Mutations in a minibinder designed against a DUF6922 domain

The target is a DUF6922 domain-containing protein from Candidatus Shapirobacteria.

Target sequence: MGLPKFFQSCFPSYDLTRLNIKKDKNLIVTQILNFGTEKEIEWLGKNYSQEEIEEVVRFPISGMWMKSVLLYWLNIFGIKISQNNLGKAIINLNSI

Starting binder: QGMSAEEIFEMFRKLPRFSKSSLGNKDFEKEHERILENVIKIAKEDGDDEELERVIEIGRIIFSAFRKYLAKKQQ

Folding the sequences together gives this model.
């Protein structure tokens, strides 16, 4: 089942009908935590457990995170990651 | 028809740093504000206006959810 249409702004290059809530969990959670509106964050809390969301933050997808946003969620969840892993997670415009 | 403030607060209430029975509602706001202020400082030092704007918005969303939860409990 695809994501609701109001999510399109969080996924500008994706076909929402091809995203799967279970298979694409890491991507969906990452994008909503970084770019989601209040409505999208509320949807996240209804569709994933706290542990699932924490796991995505604990093992952040390389190159997909705003630094301050990732730091915010790491602090909220009480998770510590290495500076190397933090650095790999941050969006890097020079890598285009 | 958005998600209720209670549902968002329930997610945060289960976190280890917010779940202690000795922590009151005012302790949640203080701890959240402390975290938010620290990451806002980092965004300002990095000079990234987009990150700064985003972190402020996240803070607004979470504070709003918590305050709606408190208002509901005072009925």

None of these binders has been made or assayed, so every structure and every effect on binding is a prediction.

The first candidate, A43E+R54E, is predicted to bind far worse than the starting binder, which serves as the reference. In helix 3 of the binder, R54 hydrogen-bonds to the backbone of target I32, L33, N34 and G36, while A43 in helix 2 only grazes target S68. The candidate yields no reliable complex. Glutamate cannot donate hydrogen bonds to backbone carbonyls, but either mutation could be responsible.

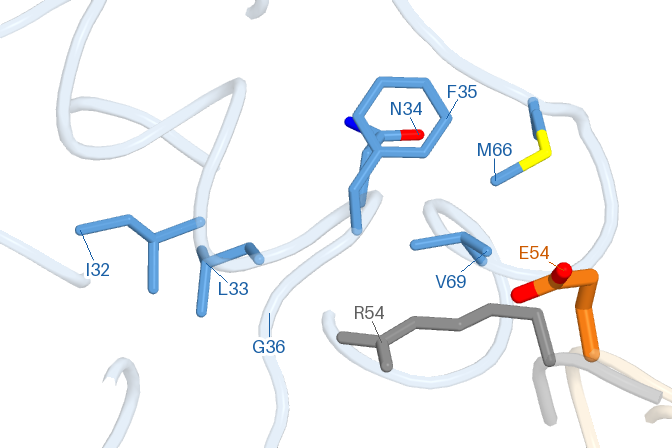
R54E near target I32 to G36, with the old side chain in gray, the new one in orange and target residues in blue. Each close-up shows one of several predicted models, with close polar atoms joined by dashes; the description keeps to bonds found in a majority of the models.

With I42M+I58N, the modelled interface deteriorates sharply. Binder I42 in helix 2 rests against target L71, and I58 in helix 3 against V69 and Y72; once they are replaced, the binder cannot be placed with confidence. A polar amide probably suits this nonpolar patch poorly, although the methionine may contribute.

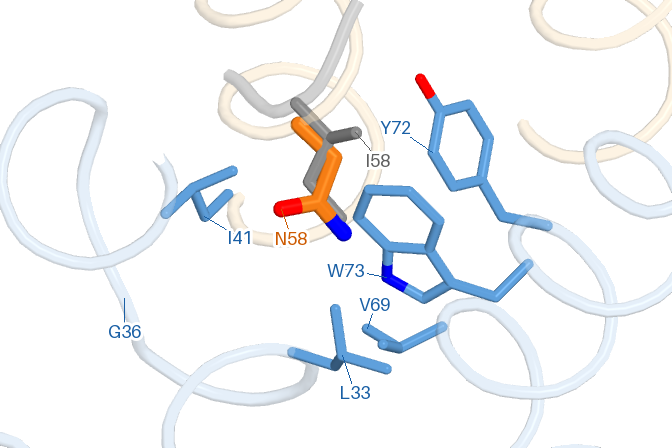
I58N beside target V69, Y72 and W73.

E51G+R54N leaves predicted binding about level. Binder E51 in helix 3 hydrogen-bonds to target K67 and S68, whereas glycine only brushes M66 and S68. N54 keeps a hydrogen bond to the target's N34 backbone and contact with M66. The binder shifts, bringing its S4 and E7 against target E42 and K46, which may offset the losses.

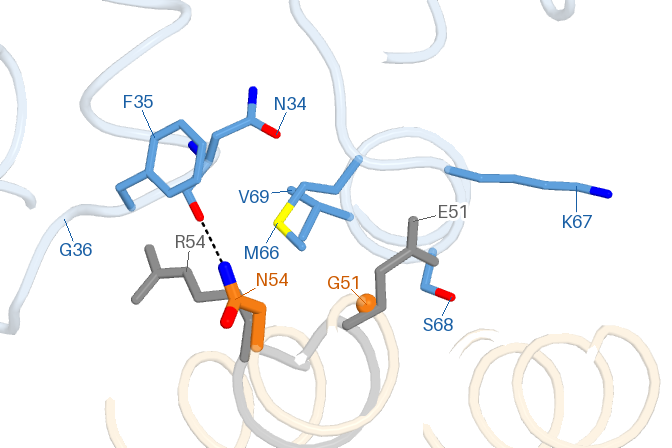
R54N and E51G near target N34, M66, K67 and S68.

M3Y+R54L is predicted to bind much worse, and no dependable binding mode emerges. M3, in the binder's N-terminal loop, lies against target E42, G45 and K46 in the reference. Leucine at 54, like glutamate, lacks the hydrogen-bond donor that arginine and asparagine share. That pattern suggests a donor matters here, though each replacement comes with a second mutation.

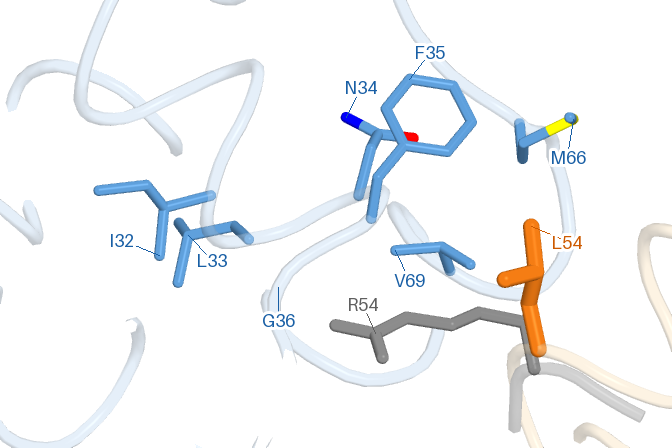
R54L near target I32 to G36, M66 and V69.

For V55E+S64A, both in helix 3, the modelled interface deteriorates severely. Binder V55 sits against target S68 and V69, while S64 scarcely reaches E38. The candidate has no credible bound arrangement. Burying a charge in the valine's place is a plausible cause, but the two effects are not separated.

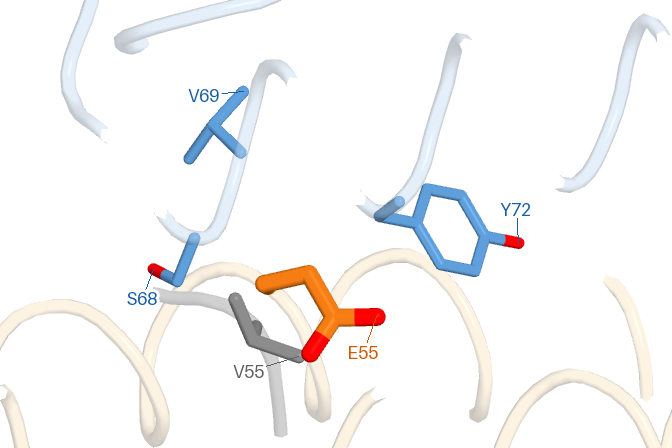
V55E beside target S68, V69 and Y72.

M11Q, in helix 1, makes little difference to predicted binding. The methionine skims target G45, Q50 and I53, and the glutamine hydrogen-bonds to the G45 backbone. At the edge of the interface, such a bond may gain little over one to water.

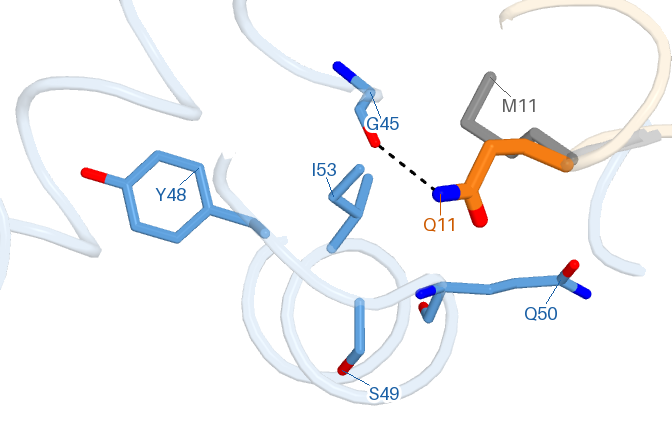
M11Q near target G45, Q50 and I53.

I58L is predicted to bind better. Isoleucine contacts target V69 and Y72, whereas leucine contacts Y72 and W73, and the binder shifts. Leucine branches one carbon further from the backbone, which may fit it more closely to the aromatic rings. This candidate becomes the reference.

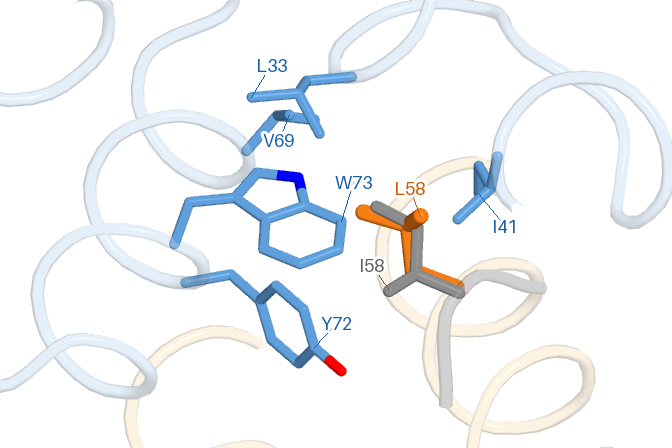
I58L among target V69, Y72 and W73.

L58N causes a large deterioration of the modelled interface. The leucine's contacts with target Y72 and W73 give way to a complex too uncertain to interpret. Asparagine is similar in shape, so polarity is the likely problem, and this mutation alone suffices for the loss.

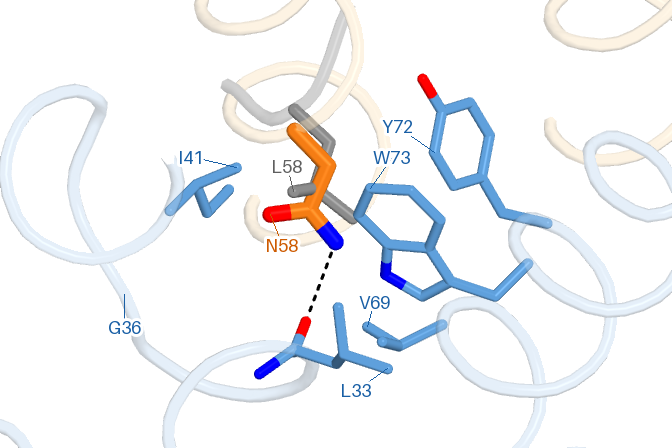
L58N beside target Y72 and W73.

M11Q+E51Y is predicted to bind worse. Binder residue 11 merely trades a faint contact with target Q50 for one with G45. Y51 retains contact with M66 but loses the glutamate's hydrogen bonds to K67 and S68, while binder V39 gains contact with S68. Since M11Q was neutral earlier, suspicion falls on the tyrosine, perhaps for its bulk, because glycine also gave up those bonds without a net penalty.

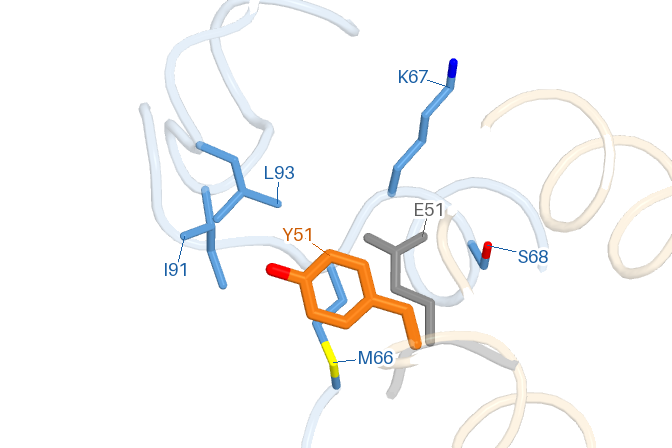
E51Y beside target M66, K67 and S68.

Under R17S, in the loop after helix 1, the modelled interface holds roughly steady. The arginine's hydrogen bond to the target's N75 backbone is replaced by one from serine to the I76 backbone, and the backbones of binder V39 and A43 gain bonds to S68. A short polar residue appears adequate, but the reference is retained.

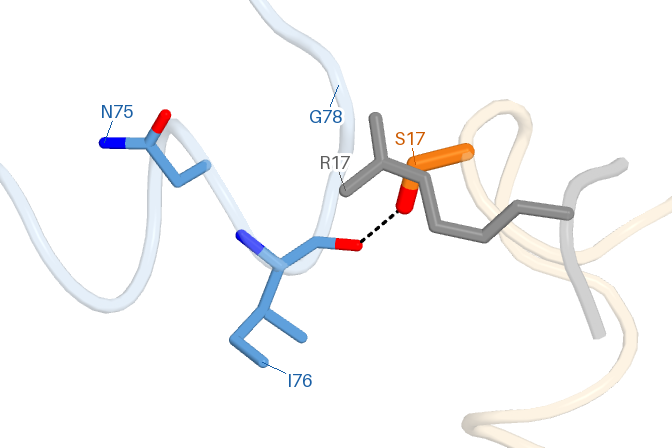
R17S near target N75, I76 and G78.

Predicted binding is also essentially unchanged by L58I+S64E. I58 touches target V69, Y72 and W73, E64 gives up the serine's marginal contact with E38, and binder R54 loses its bond to the L33 backbone. Isoleucine is evidently tolerated, though the contacts do not explain why leucine's earlier advantage is not seen here. L58 stays.

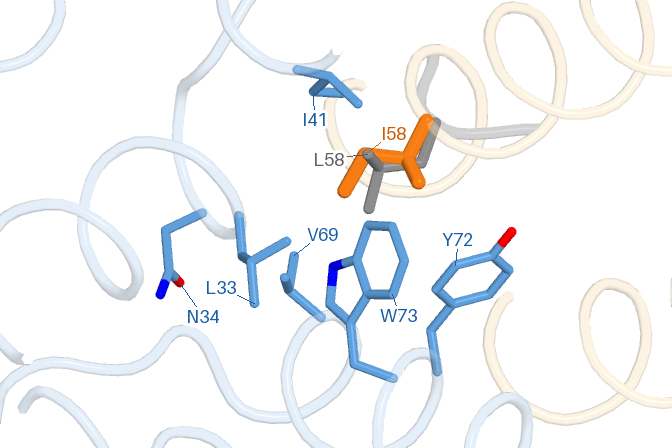
L58I among target V69, Y72 and W73.

With M3F+F18R, the modelled interface improves greatly. In the reference, these binder loop residues only graze the target, M3 at E42 and F18 at I76. Now the backbone of F3 hydrogen-bonds to that of I76, and R18 has no lasting contact. Helix 1 repositions: binder S4 meets target Q50, A5 meets Q50 and I53, and F12 leaves W73 for E38, I41 and E42. The gain probably comes from this rearrangement, which cannot be assigned to either mutation alone. Both pass into the new reference.

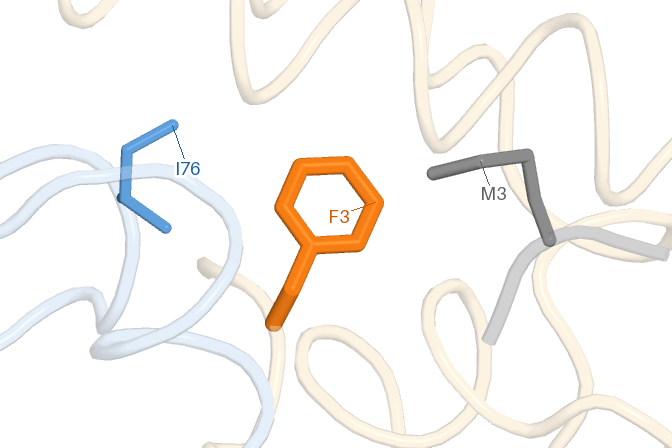
M3F near target I76, with the old binder superimposed on the new pose.

E6P+I8L, in helix 1, is predicted to bind worse. Binder E6 lies against target Q50, and I8 against I76 and F77; their replacements barely reach Q50 and I76. The binder shifts, losing the F3 backbone bond and the contacts of S4 and A5 with Q50. Either mutation could unseat the start of the helix.

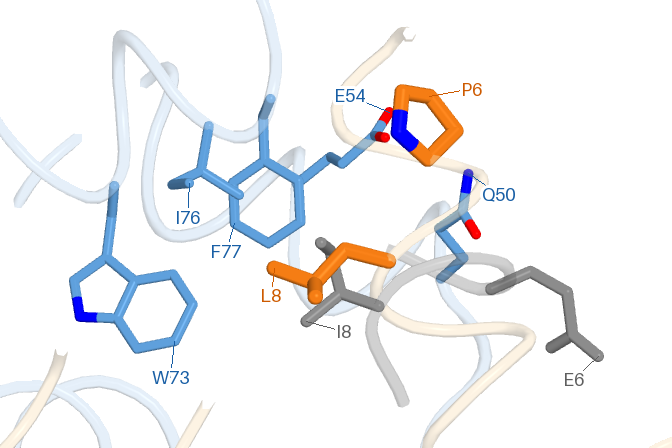
I8L and E6P near target Q50, I76 and F77.

A5R makes the modelled interface deteriorate markedly. The alanine nestles among target Q50, I53, E54 and F77, its backbone hydrogen-bonded to E54. Arginine holds no stable contact, and the displaced binder loses the F3 bond and the contacts of S4 and E6 with Q50. The site seems too tight for a long side chain, even one whose charge complements E54.

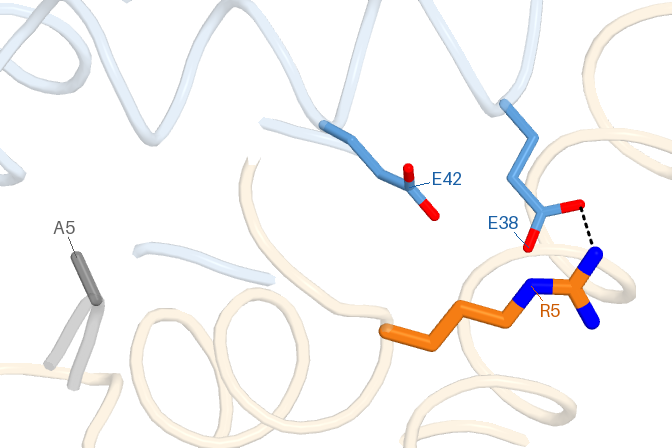
A5R with target E38 and E42, the old binder superimposed on the new pose.

L58M is predicted to bind far worse. Methionine keeps contact with target Y72 and W73 and adds I41, while binder S64 and K68 gain polar interactions with E38 and E42. However, the binder moves, and the F3 bond and the contacts of S4 and A5 with Q50 disappear. The longer, unbranched side chain may disturb the seating of helix 1, a cost that the new contacts do not repay.

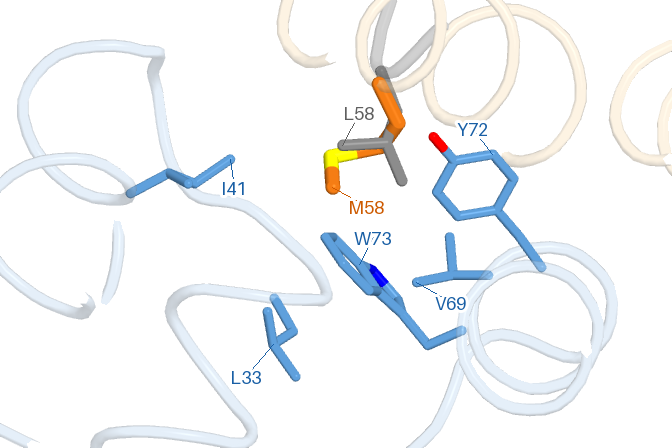
L58M among target I41, Y72 and W73.

The modelled interface deteriorates with F12V. The helix 1 phenylalanine covers target E38, I41 and E42, but valine makes no persistent contact, and binder E6 loses Q50. Valine is probably too short to fill the space left by the ring.

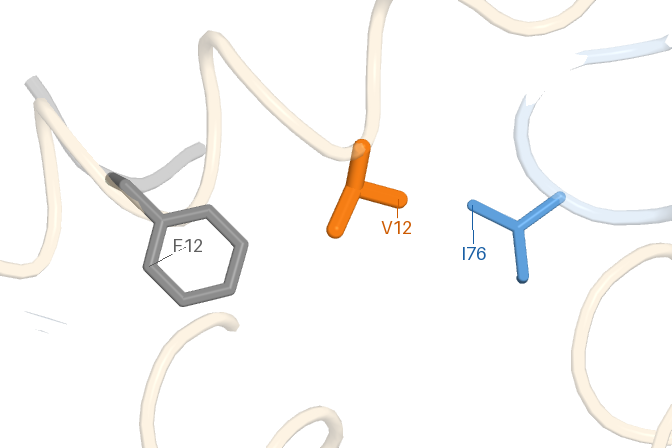
F12V with target I76, the old binder superimposed on the new pose.

M11I is predicted to bind worse. Neither residue consistently touches the target, so direct contacts do not explain the result. Binder S4 loses target Q50 and the V39 backbone loses its bond to S68, suggesting an indirect effect, perhaps of a β-branched residue within helix 1.

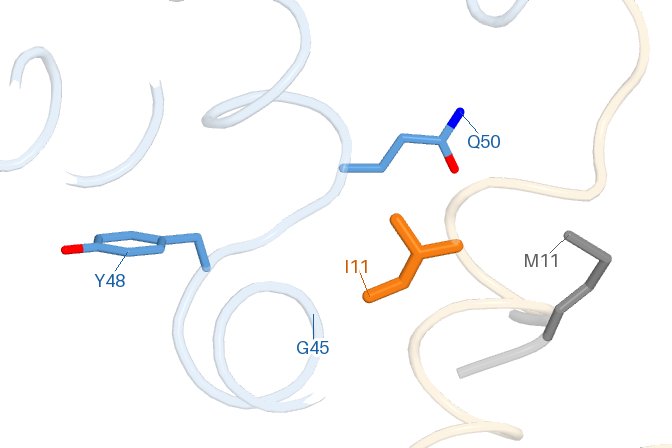
M11I with target G45, Y48 and Q50, the old binder superimposed on the new pose.

On its own, E6P is predicted to bind worse. Proline abandons the glutamate's contact with target Q50, and the binder shifts: F3 moves to target E42, M11 to I53 and F12 to I76. The F3 backbone bond and the contacts of S4 and A5 with Q50 are lost. Proline's rigid ring and missing amide hydrogen may disfavor the reference arrangement, and could account for the decline with E6P+I8L.

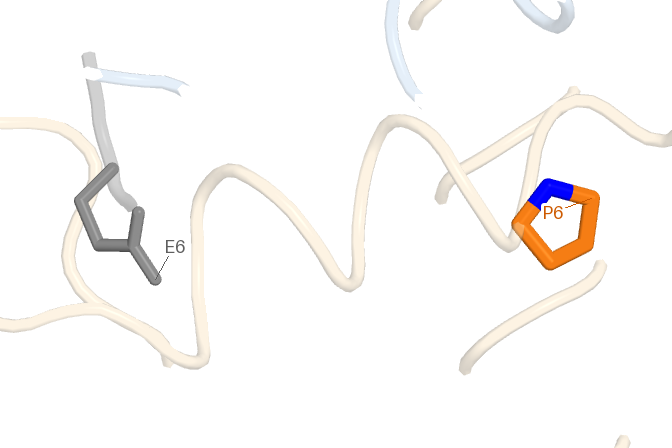
E6P, with the old binder superimposed on the new pose and no target residue close enough to draw.

The best design overall carries M3F+F18R+I58L. It is predicted to bind far better than the starting binder, with a confidently modelled interface.

Final binder: QGFSAEEIFEMFRKLPRRSKSSLGNKDFEKEHERILENVIKIAKEDGDDEELERVIELGRIIFSAFRKYLAKKQQ

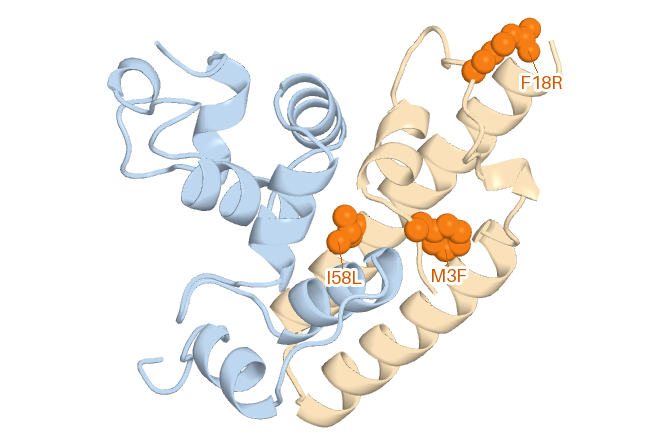
The final complex, with the target in pale blue, the binder in pale orange and the side chains that differ from the start as orange spheres.

The predictions favor a binder that covers the target's V69, L71, Y72 and W73 with nonpolar side chains. Binder position 58 does best with leucine and tolerates isoleucine, but not asparagine or methionine. I35, L36, V39, I42, V55 and I62 complete this surface, although none is varied alone. Around it, R54 donates hydrogen bonds to the target backbone at N34 and G36, and D46 and K68 form salt bridges with target K67 and E38. Candidates with glutamate at 54 or 55, leucine at 54 or tyrosine at 51 fare poorly, always alongside another mutation.

The predictions also favor the arrangement of helix 1 reached with F3 and R18 together, in which the F3 backbone bonds to target I76 and binder F9 rests on I41, L44, G45 and I53. It calls for a small residue at 5 against target Q50, I53 and F77, and a large aromatic one at 12 over I41. Arginine at 5, proline at 6, isoleucine at 11 and valine at 12 are best avoided, as each is expected to weaken binding.